Researcher: The target is an acetyltransferase (GNAT) family protein from Actinomadura.

Target sequence: MLLRMATPADLGALLDIYDSTLRWLAERGSDQWQEPRLEPELMKAAILASIHHRQTWCAVDERGRPAGLVTIKPHTPPGLWRPEEEAEPHRYIYLSLVSRENAGTGLGADLVDWAATRAAKAGAHWIRGDAWTGNKPLQDYYLRQGWELVRIVHRPDQPSGVLLQRRAEPRETPRLVEVAGT

Starting minibinder sequence: MNFRERELLKQILQIYIEWYDDYDPDYEPLTDEEYLREFFYDLRKHGDFKDLTDEEFEELVEEAIEILKEI

Modeller: All the structures and binding changes here are computed predictions, not measurements.

Researcher: What does the swap D48A do to the starting binder?

Modeller: Predicted affinity increases, and this variant becomes the reference, the design that further swaps build on. Binder loop residue Asp48 forms a salt bridge with target Lys44, whereas alanine only grazes target Glu41 and Lys44. Elsewhere, binder Tyr16 and Trp19 gain backbone hydrogen bonds to target His53 and Gln55, and Trp19 reaches target Tyr94, while binder Asp22 leaves target Lys73 and Pro74. The benefit may come from this resettling.

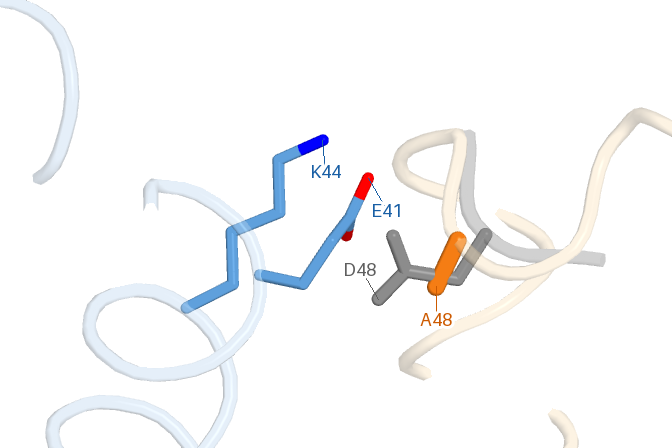
D48A beside target Glu41 and Lys44, with the old side chain gray, the new one orange and target residues blue. Only one of the repeated predictions is pictured each time, with dashes for its possible hydrogen bonds; the text counts only contacts that most of the models share.

Researcher: What about W19F/Y20E/Y35H?

Modeller: It raises predicted affinity and becomes the reference. On the binder's first helix, Phe19 keeps tryptophan's contacts with target Ala49, His53, Gln55, Lys73 and Tyr94, and adds Ala46 and Ser50. In the binder loop, Glu20 only skims target His53, where tyrosine rested, and second-helix His35 loses a faint contact with target His52. The smaller ring at 19 may fit more snugly, but its effect isn't isolated.

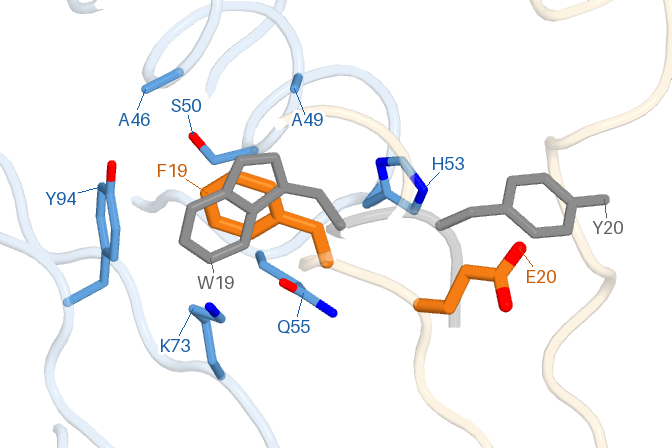
W19F and Y20E with target Ala46, Ala49, Ser50, His53, Gln55, Lys73 and Tyr94.

Researcher: And D24V, in the loop?

Modeller: Predicted affinity decreases sharply, and the binder docks differently. Neither side chain has a stable target contact, so the contacts don't explain it. Possibly the branched valine disfavors a loop shape that aspartate allows.

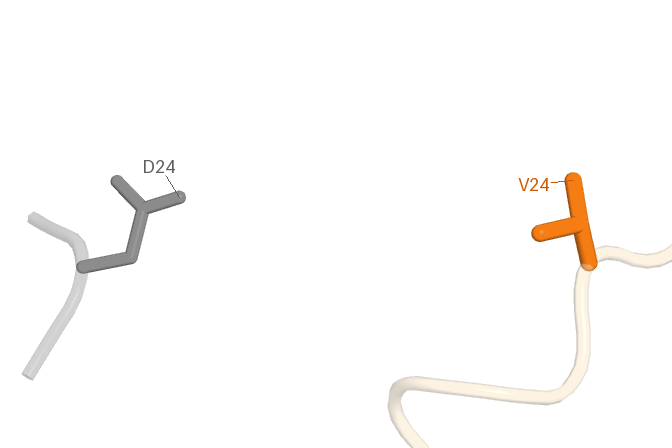
D24V, with the old binder overlaid on the new pose and no target residue near enough to draw.

Researcher: How does D21F/D22Q/F39V fare?

Modeller: There is a large decrease in predicted affinity, with a different pose. In the binder loop, Phe21 keeps target Pro74 and adds His75, while Gln22 hydrogen bonds to target His53 instead of His75. On the binder's second helix, Phe39 lies across target Ala45, Leu48, Ala49 and His52, and valine holds none of them. Uncovering that largely nonpolar patch is a plausible cause, though the loop swaps may contribute.

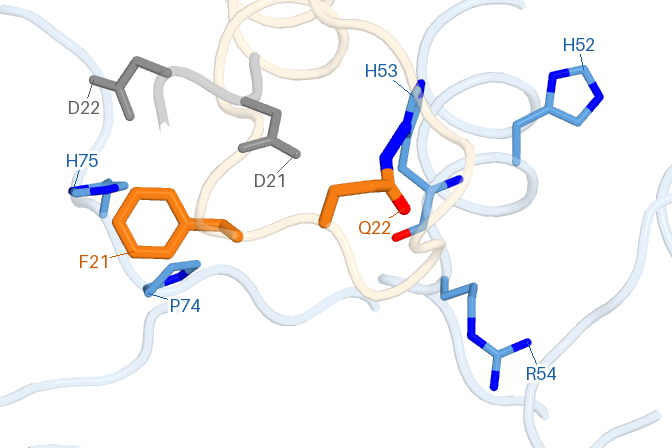
D22Q and D21F near target His52, His53, Arg54, Pro74 and His75, with the old binder overlaid on the new pose.

Researcher: What happens with E18L/F19E/E38Q?

Modeller: Predicted affinity falls steeply. Binder Glu19 retains only a glancing contact with target His53, Leu18 loses target Pro78, and Gln38, on the second helix, loses a light touch on target His52. The binder shifts, and its Arg4 gains a salt bridge to target Glu39. A carboxylate probably suits the ring's site at 19 poorly, since burying a charge is costly.

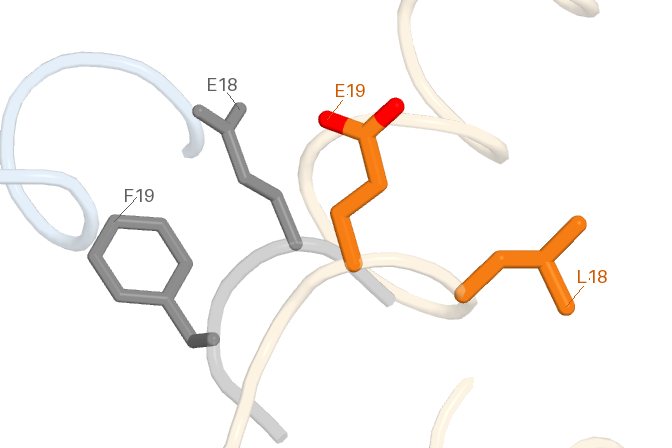
F19E and E18L, with the old binder overlaid on the new pose and no target residue within drawing range.

Researcher: And E18Y/Y23E/H46N?

Modeller: Predicted affinity is essentially unchanged, so the reference stays. Binder Tyr18 keeps target Pro78, adds packing against Lys73 and Tyr94, and makes a backbone hydrogen bond to Lys73. Binder loop position 23 trades packing on target His75 for a salt bridge with Arg91. On the second helix, binder Asn46 keeps target Leu11 and Lys44 but loses histidine's hydrogen bond to the Pro8 backbone. Gains and losses may cancel.

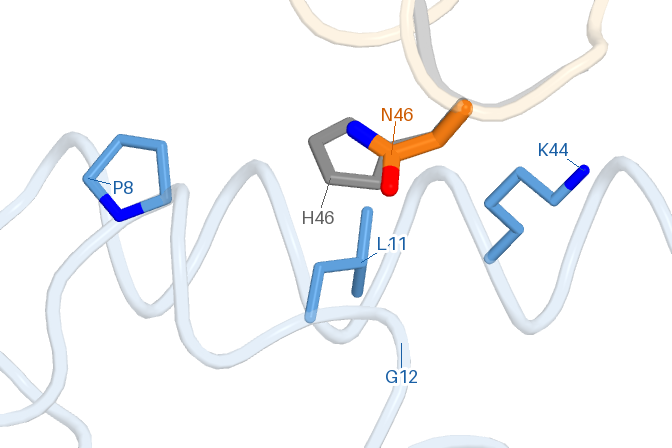
H46N with target Pro8, Leu11, Gly12 and Lys44.

Researcher: What does D22L/Y23E/H46S give?

Modeller: About the same predicted affinity, and the swaps aren't kept. Binder Leu22 loses the hydrogen bond to target His75, which binder Glu23 now only brushes. Binder Ser46 keeps target Leu11 but drops the hydrogen bonds to Pro8 and Lys44. These polar contacts therefore look dispensable, at least in this combination.

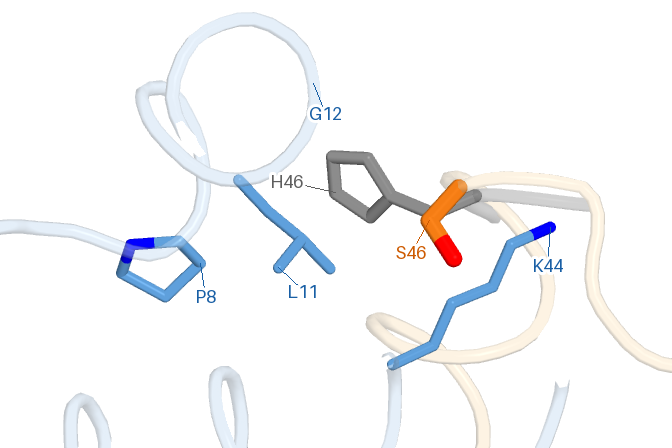
H46S with target Pro8, Leu11, Gly12 and Lys44.

Researcher: What about D22R alone?

Modeller: Predicted affinity decreases greatly, and the binder can't be placed reliably. Losing binder Asp22's hydrogen bond to target His75 seems an insufficient reason, since the leucine variant loses it too. A long, positive side chain may be unwelcome near a target surface carrying Arg54 and Lys73.

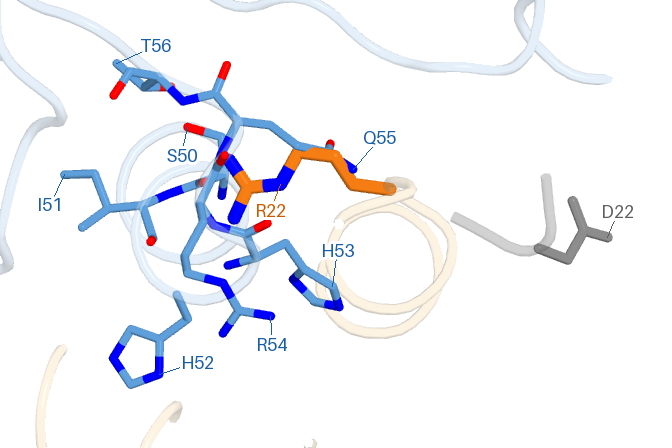
D22R overlaid on the earlier design's pose, beside the target stretch from Ser50 to Thr56.

Researcher: How does I12L, on the first helix, compare?

Modeller: It brings a large drop in predicted affinity. Binder Ile12 rests on target Ala45, whereas leucine only grazes Leu42 and Ala45. The pose shifts, and binder Leu30 leaves target His53. The two side chains are alike in size and hydrophobicity, so shape seems to matter against this small alanine.

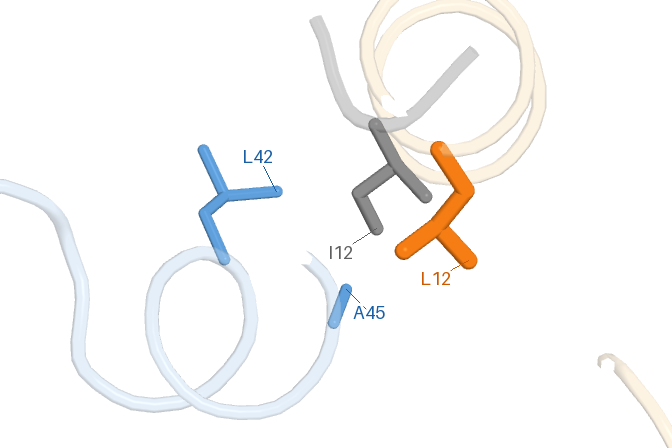
I12L with target Leu42 and Ala45.

Researcher: And Y27E/L30V/E38M?

Modeller: Predicted affinity is much lower, and the binder sits differently. In the reference, binder loop residue Tyr27 skims target His53 and Arg54, Leu30 leans on target His53, and Glu38 brushes target His52. None of the replacements holds a contact. The larger loop side chains may brace this edge of the interface, but the swaps can't be separated.

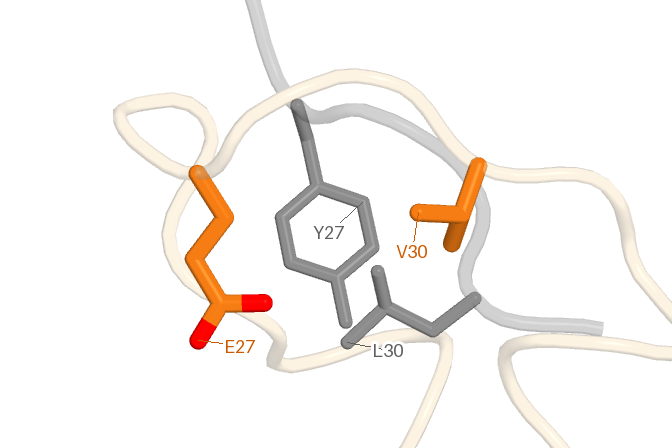
L30V and Y27E, with the old binder overlaid on the new pose and no target residue close enough to show.

Researcher: What comes of Y16S/L30K/E38T?

Modeller: A steep decrease in predicted affinity, with no dependable pose from which to read new contacts. Binder Tyr16, on the first helix, lies against target Ala49 and His53 and makes a backbone hydrogen bond to His53. Serine probably can't fill that space, and lysine puts a charge where binder Leu30 meets the same histidine. Any of the swaps could contribute.

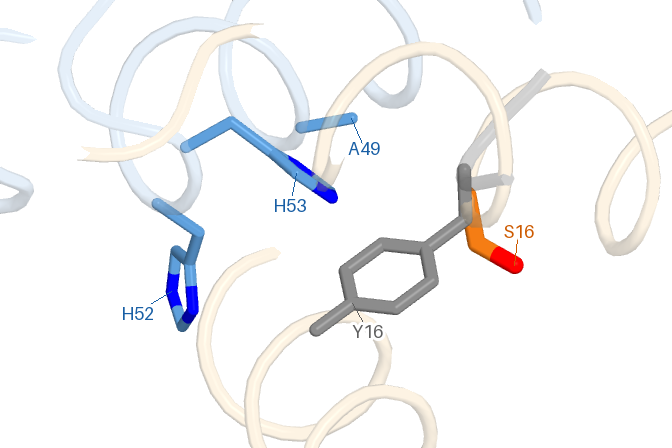
Y16S overlaid on the earlier design's pose, with target Ala49, His52 and His53.

Researcher: What does D42F do?

Modeller: It lowers predicted affinity sharply. Binder Asp42, on the second helix, nestles against target Pro8 and Leu48 and hydrogen bonds to His52. Phenylalanine contacts only His52, in a different pose. The site appears to favor a compact hydrogen bond acceptor over a bulky ring.

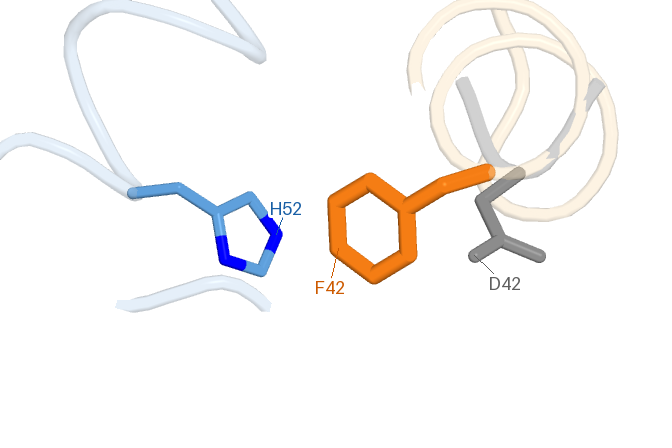
D42F with target His52, the old binder overlaid on the new pose.

Researcher: And I12V/F39T/L43I?

Modeller: Predicted affinity decreases. Binder Val12 still meets target Ala45, but Thr39 loses the ring's contacts, and second-helix Ile43 keeps target Ala45 and Leu48 while losing Lys44. As the pose shifts, binder Gln11 and Ile15 leave target Leu42, and binder Tyr16 loses its hydrogen bond. New contacts from binder Arg4 to target Pro159, and binder Glu5 to target Pro36 and Leu38, apparently don't compensate. This again suggests that position 39 needs bulk.

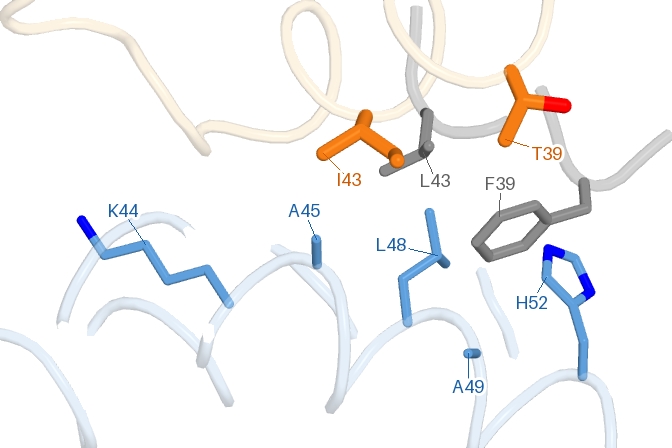
L43I and F39T with target Lys44, Ala45, Leu48, Ala49 and His52.

Researcher: How does E18F/P25I/E38N fare?

Modeller: Predicted affinity increases, making this the reference. Where binder Glu18 meets only target Pro78, phenylalanine also lies against Lys73 and Tyr94, with a backbone hydrogen bond to Lys73. Binder Ile25, like the loop proline it replaces, has no stable contact, and Asn38 still brushes target His52. Binder Asp21 gains a salt bridge to target Lys73, binder His35 packs against target His52 and bonds to its backbone, and binder Leu30 leaves target His53. The new ring plausibly helps, but Tyr18 makes the same contacts in a variant with no net gain, so the credit is uncertain.

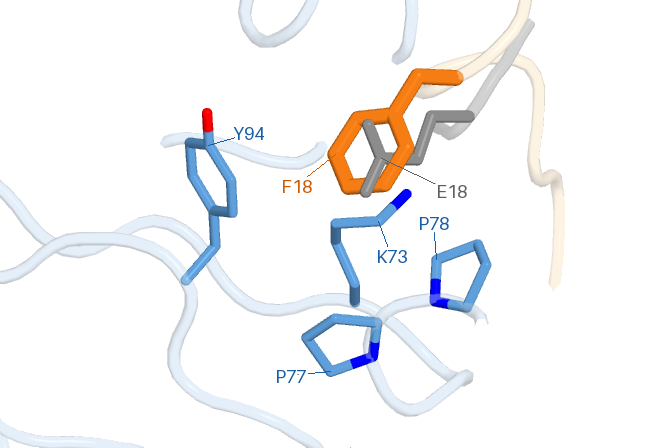
E18F with target Lys73, Pro77, Pro78 and Tyr94.

Researcher: What about I15T/D42Y/A48D?

Modeller: Predicted affinity drops far below the reference, and no trustworthy pose emerges. Binder Ile15, on the first helix, covers target Leu42, Ala45 and Ala46, a nonpolar surface that threonine should suit less well. Tyrosine at 42 resembles the unfavorable phenylalanine, and aspartate at 48 reverses an earlier gain, so all three are suspects.

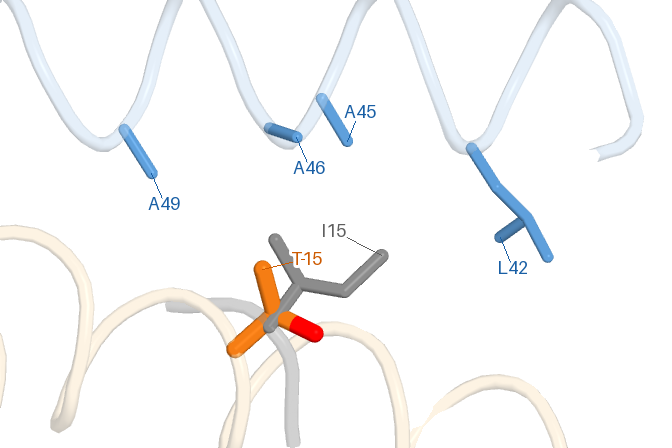
I15T overlaid on the earlier design's pose, with target Leu42, Ala45, Ala46 and Ala49.

Researcher: And Q11S/F39D/A48L?

Modeller: The decrease in predicted affinity is large, and the binder's placement is uncertain. Serine shortens binder Gln11, which rests on target Leu42 from the first helix, and leucine enlarges binder Ala48, which hardly reaches target Lys44. My main suspect is aspartate replacing binder Phe39 over the target's nonpolar patch, though this variant doesn't isolate it.

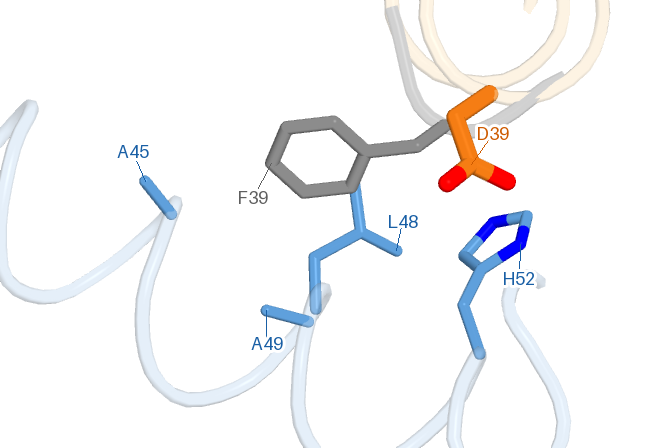
F39D overlaid on the earlier design's pose, with target Ala45, Leu48, Ala49 and His52.

Researcher: What happens with E20F/D42N/H46E?

Modeller: Predicted affinity decreases sharply, and the binder adopts another pose. Binder Phe20 loses glutamate's contact with target His53, and Asn42 loses target Pro8, Leu48 and His52. Binder Glu46 leaves target Pro8, Leu11 and Lys44 to meet Leu48 and hydrogen bond to His52. It seems to take over Asp42's role, hinting that this spot attracts a carboxylate and may pull the helix out of register.

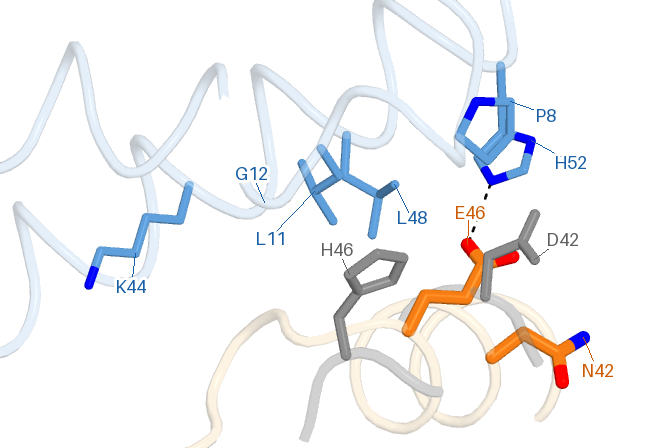
H46E and D42N with target Pro8, Leu11, Gly12, Lys44, Leu48 and His52.

Researcher: Which design is best overall?

Modeller: The one carrying E18F/W19F/Y20E/P25I/Y35H/E38N/D48A. Its predicted affinity is far above that of the start, and its interface is modelled with confidence.

Final sequence: MNFRERELLKQILQIYIFFEDDYDIDYEPLTDEEHLRNFFYDLRKHGAFKDLTDEEFEELVEEAIEILKEI

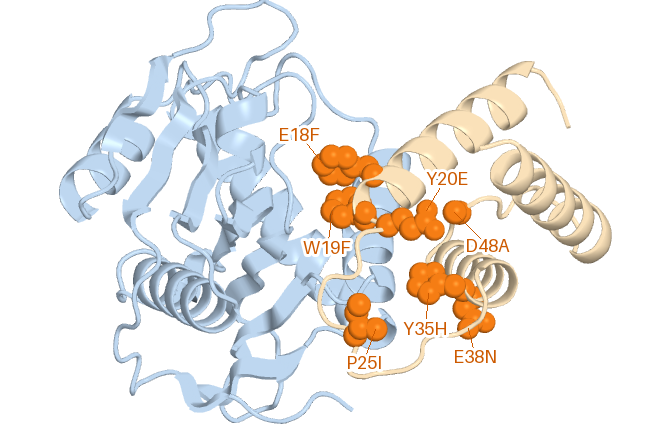
The final complex, with the target pale blue, the binder pale orange and side chains that differ from the start as orange spheres.

Researcher: So what does this target want from a binder?

Modeller: The predictions favor closely fitted nonpolar side chains along the target helix from Leu42 to His53. Binder Leu8, Ile12, Ile15 and Leu43 supply aliphatic packing, and Tyr16, Phe19 and Phe39 supply rings. An aromatic at binder position 18 extends the interface over target Lys73, Pro78 and Tyr94. Among the polar contacts, binder Asp42 with target His52 has the strongest support. Alanine is favored over aspartate at binder position 48, while 23 and 46 appear more tolerant.

The predictions argue against leucine at binder position 12, arginine at 22, valine at 24 and a ring at 42. They also disfavor small or charged replacements for the rings at 16, 19 and 39, although that evidence comes from combined swaps. Conservative swaps and loop positions without target contacts deserve care too, since either can move the whole binder in these predictions.